# Designing a minibinder for the flavin reductase RutF

The starting design is a 74-residue minibinder with a β-sheet and a helix, set against RutF, an NADH-FMN oxidoreductase from Hyphomicrobiales. Its fifth strand pairs with a target strand, while neighbouring side chains reach into surrounding helices and loops.

Target sequence: MDQTAAAAIDPKLFRNVMSRFASGVTVVAVQTENGVRAMTANAFLSGSLNPPLTVVSVAKRAHMHPVLSEAKTYSISFLAREQEDLSNLFAGRKVEGAKAEFFDFHGAPALEGALAHIALTPHDVHECGDHSLFLGEVRGMQAKGGTPLLYYASAYHHLATEPESTTHKVANFW

Starting binder: MEYKMTVKDEEPNFVKYEVEANGKTYIGTINYDPEIKMYAAKIYDADEEDDEQQEFTFVKTKEQAINTFLEILQ

Predicted starting complex, target first:
């Protein structure tokens, strides 16, 4: 055994620390012959503009991993504030009138009502420890006005008061 | 594959199963939305720690929902 055993990171601490990086909530979805397979994910980033790429990190043990590995197309939907009730559905709790409806968006099943949709084709897959990074090339995208469902500190949040028009603008990071 | 499936909770648009397979206990749930006539199905290991990535399957029939449990547990 070498010295790295003394530096092992507690998985609960890892998750707790990572949860401090506030994010939106996404749904990754694939159409299969047996229905739409879907998974929530907040390990998402835009990746690249030229070519237009997204990245989503998916655990190798997730049942979605082999499904996504074989997919010809898939979507990423950004959840809107009004879609927080879907968290109960995703957790397998009873919901009155499940609100998850998917529509065809450039050949991929996209989640109705989301703040934004991205349709993707596989670009590459990279190993990342116990996860794989799925790079997808954008084939279509759209967004609507509204506010996001946020994830922070292992809980869902919403924007409190949006900045007034007099707040300074932040440059696009691209 | 040998399995045993027991209803643990049932309501008009929701059912929860306990599924015993592979020496483990799983929880399978199915929600039905009568407005869009679709089922949302999820199955997970009863003893595993939950995390931020939640998986589900969206299907047209209850039979398909149950079949996804069996496919996942294979």
């Amino acid at each position: 055994m070498d010295q790295t055993a003394a530096a092992a990171i507690d998985p609960k601490l890892f998750r707790n620390v990572m949860s401090r990086f506030a994010s939106g909530v996404t749904v990754v979805a694939v159409q299969t012959e047996n229905g739409v397979r879907a998974m929530t994910a907040n390990a998402f980033l835009s990746g690249s503009l030229n070519p237009p790429l997204t990245v989503v990190s998916v655990a190798k043990r997730a049942h979605m991993h082999p499904v996504l590995s074989e997919a010809k197309t898939y979507s990423i939907s950004f959840l809107a504030r009004e879609q927080e009730d879907l968290s109960n559905l995703f957790a397998g709790r009873k919901v009155e009138g499940a609100k998850a409806e998917f529509f065809d968006f450039h050949g991929a099943p996209a989640l109705e009502g989301a703040l934004a949709h991205i349709a993707l084709t596989p670009h590459d897959v990279h190993e990342c420890g116990d996860h794989s990074l799925f790079l997808g090339e954008v084939r279509g995208m759209q967004a609507k006005g509204g506010t996001p469902l946020l994830y922070y500190a292992s809980a869902y949040h919403h924007l409190a008061t949006e900045p007034e028009s007099t707040t300074h603008k932040v440059a696009n990071f691209w | 594959m040998e399995y045993k499936m027991t209803v643990k909770d049932e309501e008009p648009n929701f059912v929860k199963y306990e599924v015993e397979a592979n020496g483990k206990t799983y929880i399978g749930t199915i929600n039905y939305d009568p407005e869009i006539k679709m089922y949302a199905a999820k199955i997970y290991d009863a003893d595993e720690e939950d995390d931020e990535q939640q998986e589900f399957t969206f299907v047209k029939t209850k039979e398909q929902a149950i079949n996804t449990f069996l496919e996942i547990l294979q």

All structures, and all verdicts on binding, come from computation rather than measurement. Each mutant is built from and compared with the template, the best design so far. Swaps are always in the binder.

## Mutant 1

Problem: Phe14 rests against target Arg93 and Lys94. Is Phe14Tyr predicted to strengthen or weaken binding?

Solution: Neither; predicted binding stays about the same, and the template stands. Tyrosine keeps both contacts and hydrogen-bonds to the target's Gly92 backbone, perhaps gaining little over bonding to water.

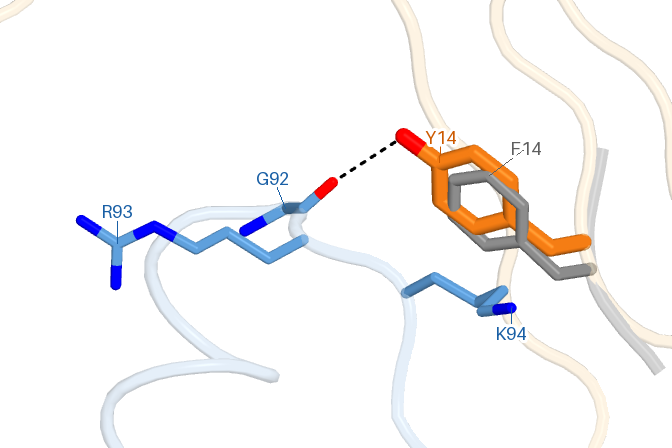
Phe14Tyr beside target Gly92, Arg93 and Lys94, with the old side chain gray, the new one orange and the target blue. The close-ups each come from a single predicted structure, whose polar contacts are dashed; only those that persist from model to model count as bonds in the text.

## Mutant 2

Problem: Lys42 hydrogen-bonds to the target's Phe90 backbone, Tyr44 grazes target Ala91, and Phe56 and Phe58 both meet target Phe102. True or false: Lys42Gln, Tyr44Leu, Phe56Tyr and Phe58Tyr together strengthen predicted binding.

Solution: False; it gets far weaker, and the mutant is dropped. No reliable pose emerges. The added hydroxyls may suit the hydrophobic patch poorly, but no swap is isolated.

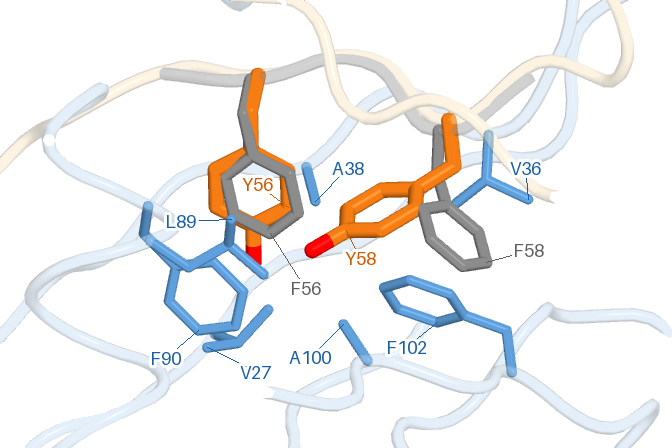
Phe56Tyr and Phe58Tyr near target Ala38, Phe90 and Phe102.

## Mutant 3

Problem: Glu11 forms a salt bridge with target Lys94, Glu49 has no steady partner, Phe56 contacts target Ala38, Phe90 and Phe102, and Glu71 hydrogen-bonds to target Asn34. With Glu11Asn, Glu49Asp, Phe56His and Glu71Ser, is the binder expected to bind less well?

Solution: Yes, far less well, so the template stays. The binder's placement becomes uncertain. A polar histidine among hydrophobic neighbours is one possible cause.

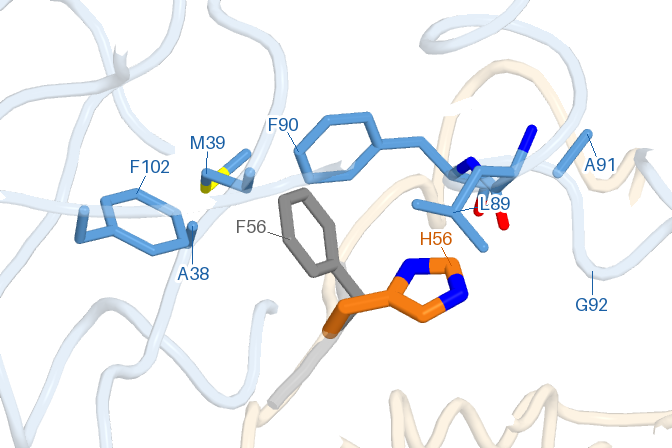
Phe56His near target Ala38, Phe90 and Phe102.

## Mutant 4

Problem: Glu48 pairs with the opposite charge of target Arg61. Does Glu48Ile improve predicted binding?

Solution: No, it is roughly neutral and is not adopted. Isoleucine only brushes Arg61, suggesting that this loop's salt bridge contributes little.

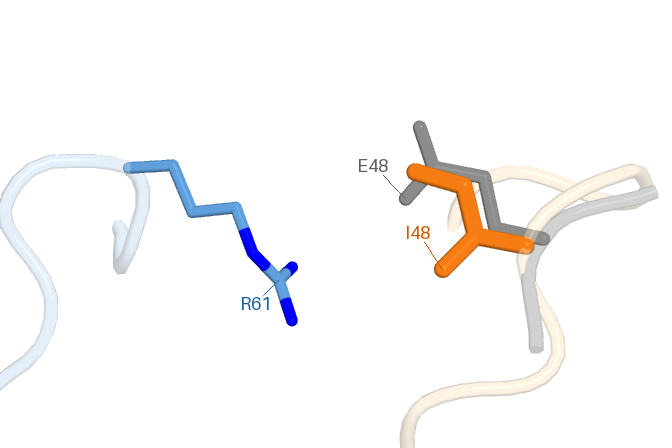
Glu48Ile beside target Arg61.

## Mutant 5

Problem: Phe14 touches target Arg93 and Lys94, Ile36 touches target Glu101, Lys42 lies along target residues 90–92, and Glu48 pairs with target Arg61. Comment on whether combining Phe14Tyr, Ile36Leu, Lys42Val and Glu48Ile favours or disfavours binding.

Solution: It favours predicted binding and becomes the template. Tyr14 and Ile48 behave as before, Leu36 additionally reaches target Lys99, and Val42 keeps only Gly92. Since the swaps at 14 and 48 were neutral alone, the gain probably involves 36, 42 or the combination.

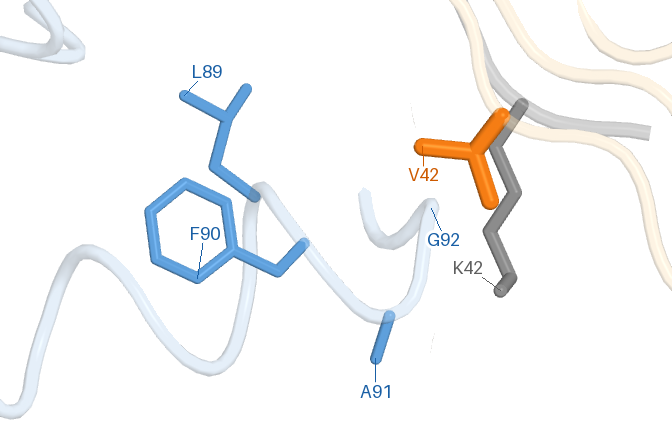
Lys42Val beside target Phe90, Ala91 and Gly92.

## Mutant 6

Problem: Phe56 now contacts target Val27, Ala38, Met39, Phe90 and Phe102. Should we worry that Phe56Ala might wreck binding?

Solution: No, it is predicted to enhance binding, and this is the new template. Ala56 retains the backbone hydrogen bond to Ala38 and contact with Phe90, while binder Phe58 now reaches Ala38. The large ring may have crowded the paired strands.

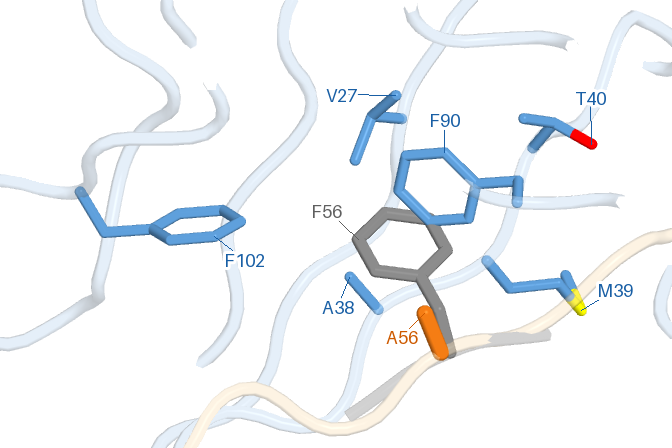
Phe56Ala among target Val27, Ala38, Met39, Phe90 and Phe102.

## Mutant 7

Problem: Tyr14 bonds to target Gly92, Leu36 meets target Lys99 and Glu101, Gln54 bonds to target Thr40, and Glu55 bonds to the backbone of target His63 and Met64. Are Tyr14Val, Leu36Asn, Gln54Trp and Glu55Leu together predicted to strengthen or weaken binding?

Solution: To weaken it greatly, so none is kept. Those hydrogen bonds all vanish, and Asn36 loses Lys99. Trp54 lies against target Ala91 and Gly92, and its bulk may disturb the strand pairing.

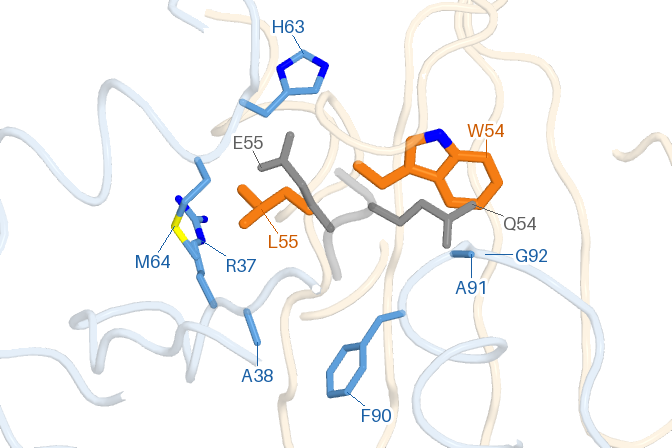
Glu55Leu and Gln54Trp near target His63, Met64, Ala91 and Gly92.

## Mutant 8

Problem: Ala56 touches target Phe90, and Val59 skims target Asn34 and Gly35. True or false: Ala56Ser with Val59Pro strengthens predicted binding.

Solution: False; it gets weaker, and the template stands. Both positions keep their contacts, though binder Gln53 loses its hold on target Met39, Ser57 and Ala59. Serine's polarity or proline's constraint on the strand could be responsible.

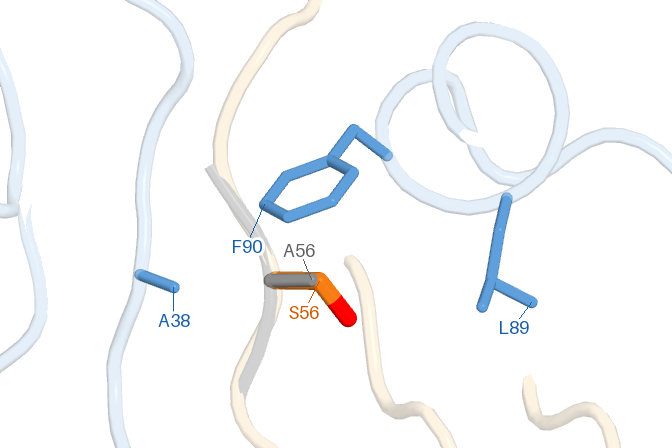
Ala56Ser beside target Ala38, Leu89 and Phe90.

## Mutant 9

Problem: Leu36 meets target Lys99 and Glu101, Tyr44 grazes target Ala91, Ala56 touches target Phe90, and Phe58 nestles among target Ala38, Leu89, Phe90, Ala100 and Phe102. With Leu36Ile, Tyr44Phe, Ala56Tyr and Phe58Met, is the binder expected to bind less well?

Solution: Yes, far less well; the mutant is discarded. Positions 36 and 44 keep their contacts. Tyr56 spreads onto Ala38 and Phe102, while Met58 loses Ala38, Leu89 and Phe90. The pocket seems to prefer its ring delivered from position 58.

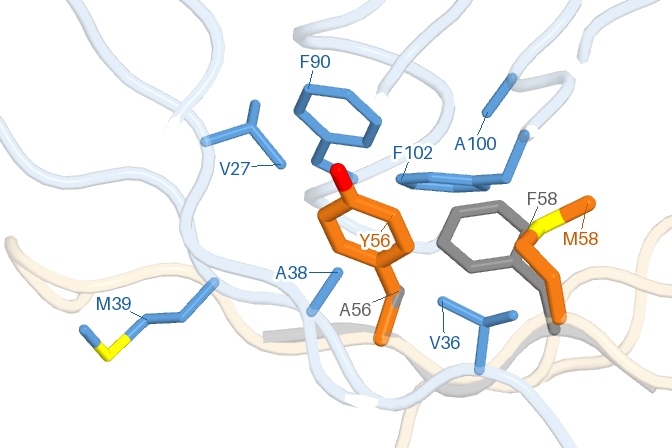
Phe58Met and Ala56Tyr near target Ala38, Phe90, Ala100 and Phe102.

## Mutant 10

Problem: Leu36 touches target Lys99 and Glu101, Gln54 bonds to target Thr40, Glu55 bonds to target His63 and Met64, and Phe58 sits beside target Phe90. Does combining Leu36Met, Gln54Thr, Glu55Tyr and Phe58Trp improve predicted binding?

Solution: No, it makes it much worse, and the template stays. The Lys99 contact, those hydrogen bonds and the ring's contact with Phe90 disappear. Thr54, Tyr55 and Trp58 bond instead to target Phe90, Arg37 and Ala100 respectively, apparently without compensating.

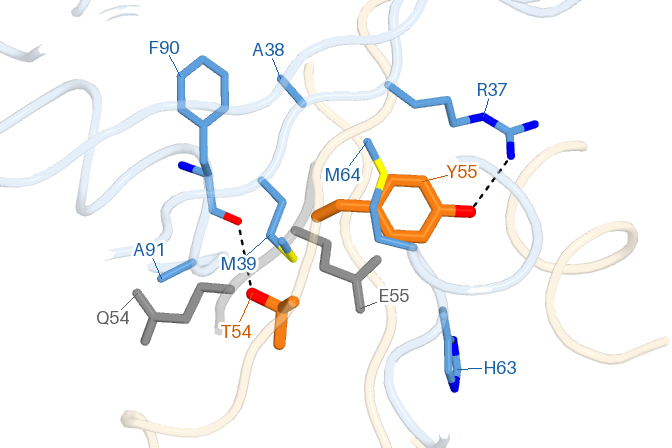
Glu55Tyr and Gln54Thr near target Arg37, His63, Met64 and Phe90.

## Mutant 11

Problem: Asp33 brushes target Ala98 and Lys99, Tyr44 grazes target Ala91, Asp50 forms a salt bridge with target Arg15, and Phe69 has no steady partner. Comment on whether combining Asp33Asn, Tyr44Gln, Asp50Ile and Phe69Arg favours or disfavours binding.

Solution: It disfavours predicted binding and is dropped. Asn33 bonds to the Ala98 backbone, and binder Glu52 takes over Arg15 from position 50. The contacts offer no clear explanation, though Arg69 might unsettle the binder's own fold.

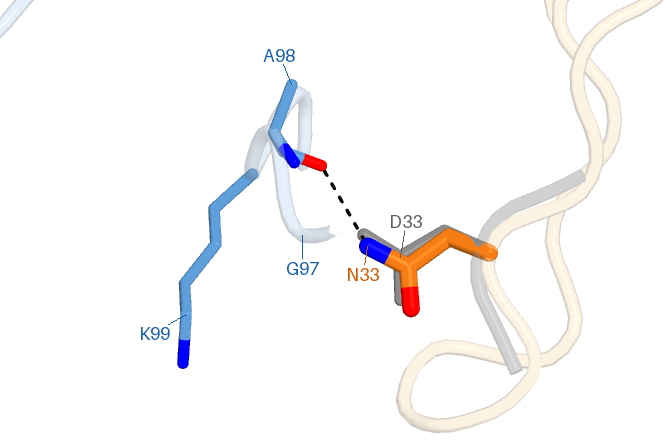
Asp33Asn beside target Gly97, Ala98 and Lys99.

## Mutant 12

Problem: Asp33 lightly touches target Ala98 and Lys99, while Leu36 rests on target Lys99 and Glu101. Is there reason to fear Asp33Ser with Leu36Ile?

Solution: No, predicted binding seems unaffected, and the template stands. Ser33 still skims Lys99 and Ile36 keeps both partners, suggesting a tolerant edge of the interface.

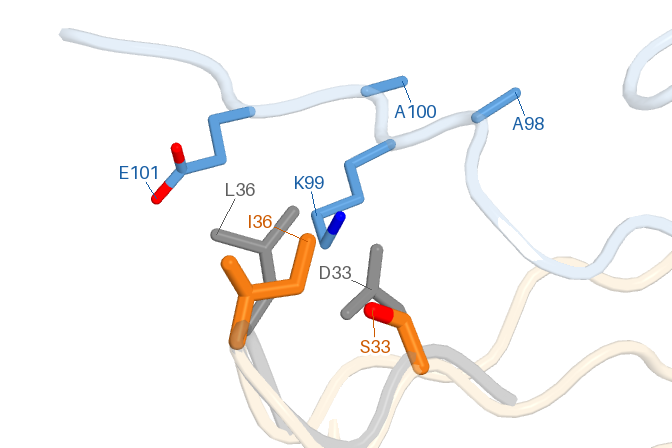
Leu36Ile and Asp33Ser beside target Ala98, Lys99 and Glu101.

## Mutant 13

Problem: Leu36 meets target Lys99 and Glu101, Ile43 brushes target His63, Gln54 bonds to target Thr40, and Glu55 bonds to target His63 and Met64. Are Leu36Met, Ile43Lys, Gln54Asn and Glu55Asp together predicted to strengthen or weaken binding?

Solution: To weaken it sharply, so none is kept. Met36 retains its partners and Lys43 engages His63, but Asn54 loses Thr40, and Asp55 trades His63 for a salt bridge with target Arg37. The shorter side chains may lack the necessary reach.

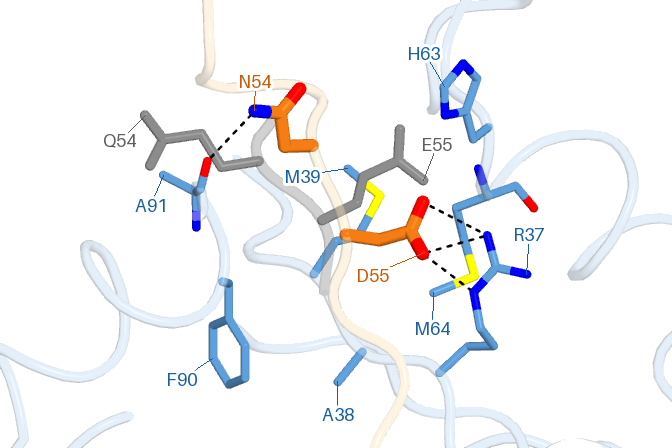
Glu55Asp and Gln54Asn near target Arg37, Met39, Met64 and Phe90.

## Mutant 14

Problem: Glu11 and Asp50 form salt bridges with target Lys94 and Arg15 respectively. True or false: Glu11Lys with Asp50Pro strengthens predicted binding.

Solution: False; it is essentially unchanged, as is the template. Both bridges go, although Lys11 still lies against Lys94 and binder Glu49 finds target Lys12. These charge pairs appear replaceable.

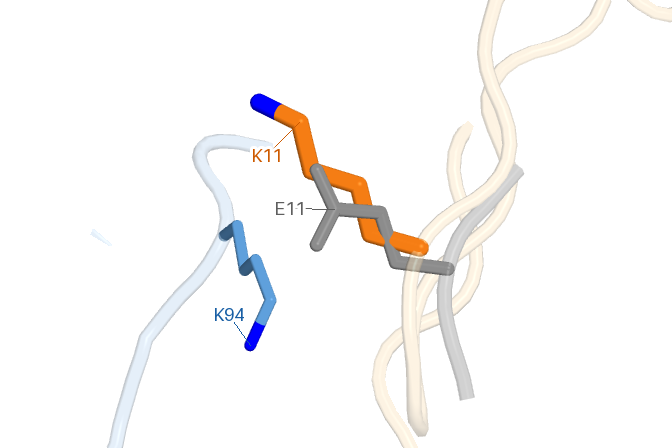
Glu11Lys beside target Lys94.

## Mutant 15

Problem: Glu11 pairs with target Lys94, and Glu55 bonds to the backbone of target His63 and Met64. With Glu11Lys and Glu55Met, is the binder expected to bind less well?

Solution: No, about as well, and the template stays. Met55 gives up those bonds but lies against target Arg37, His63, Met64 and Val67, so packing may substitute for them. Binder Gln54 also loses its bonds to target Thr40, so that loss alone probably cannot explain mutants 7, 10 and 13.

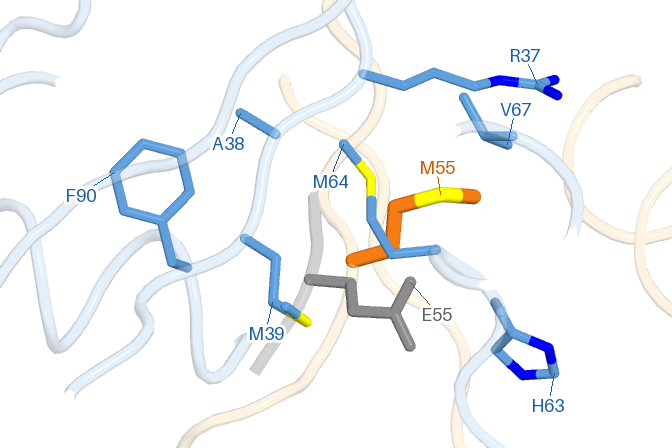
Glu55Met among target Arg37, His63, Met64 and Val67.

## Mutant 16

Problem: Tyr44 grazes target Ala91, while Gln54 bonds to target Thr40 and touches target Phe90 and Ala91. Does Tyr44Arg with Gln54Met improve predicted binding?

Solution: Yes, and both swaps are carried forward. Met54 keeps the backbone pairing with Thr40 and extends its packing to target Ser87, while Arg44 has no steady partner. Binder Asp33 and Asp50 also engage target Lys99 and Arg93 respectively. A flexible hydrophobic chain plausibly suits this spot, though neither swap is tested alone.

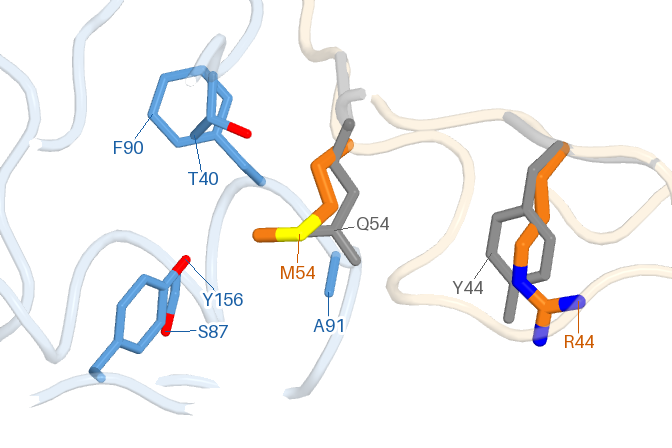
Gln54Met and Tyr44Arg near target Thr40, Ser87, Phe90 and Ala91.

## What the target wants

The best design is mutant 16, carrying Phe14Tyr, Ile36Leu, Lys42Val, Tyr44Arg, Glu48Ile, Gln54Met and Phe56Ala. Its modelled interface is confident, and it is predicted to bind far better than the start.

Final binder: MEYKMTVKDEEPNYVKYEVEANGKTYIGTINYDPELKMYAAVIRDADIEDDEQMEATFVKTKEQAINTFLEILQ

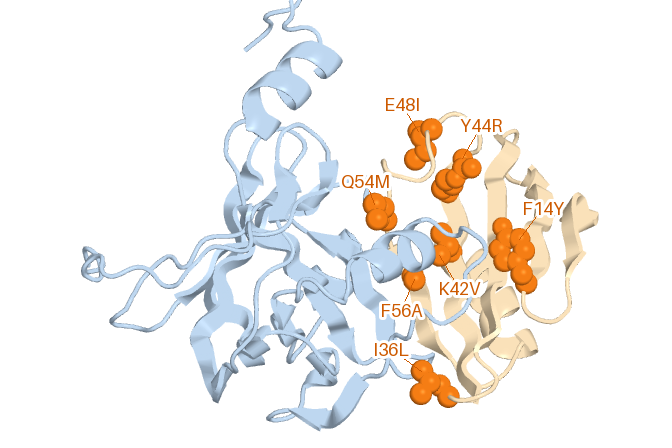
The final complex, with the target pale blue, the binder pale orange and side chains that differ from the start as orange spheres.

The predictions favour a binder whose residues 54, 56 and 58 pair through their backbones with target Thr40, Ala38 and Val36. Around target Phe90, they favour methionine at 54, a small alanine at 56 and phenylalanine at 58; only alanine's benefit is shown in isolation. Position 55 accepts glutamate or methionine against target His63 and Met64.

Binder Tyr14, Thr29, Asn31 and Val42 hold the target's 92–95 loop, with leucine or isoleucine at 36 beside target Lys99. Outlying charges at binder positions 11, 48 and 50 appear dispensable.

The predictions argue against a large ring at 56 and, less directly, against replacing Phe58, putting proline at 59, or changing 54 and 55 together to bulkier or shorter residues. These last cautions all rest on mutants with several swaps.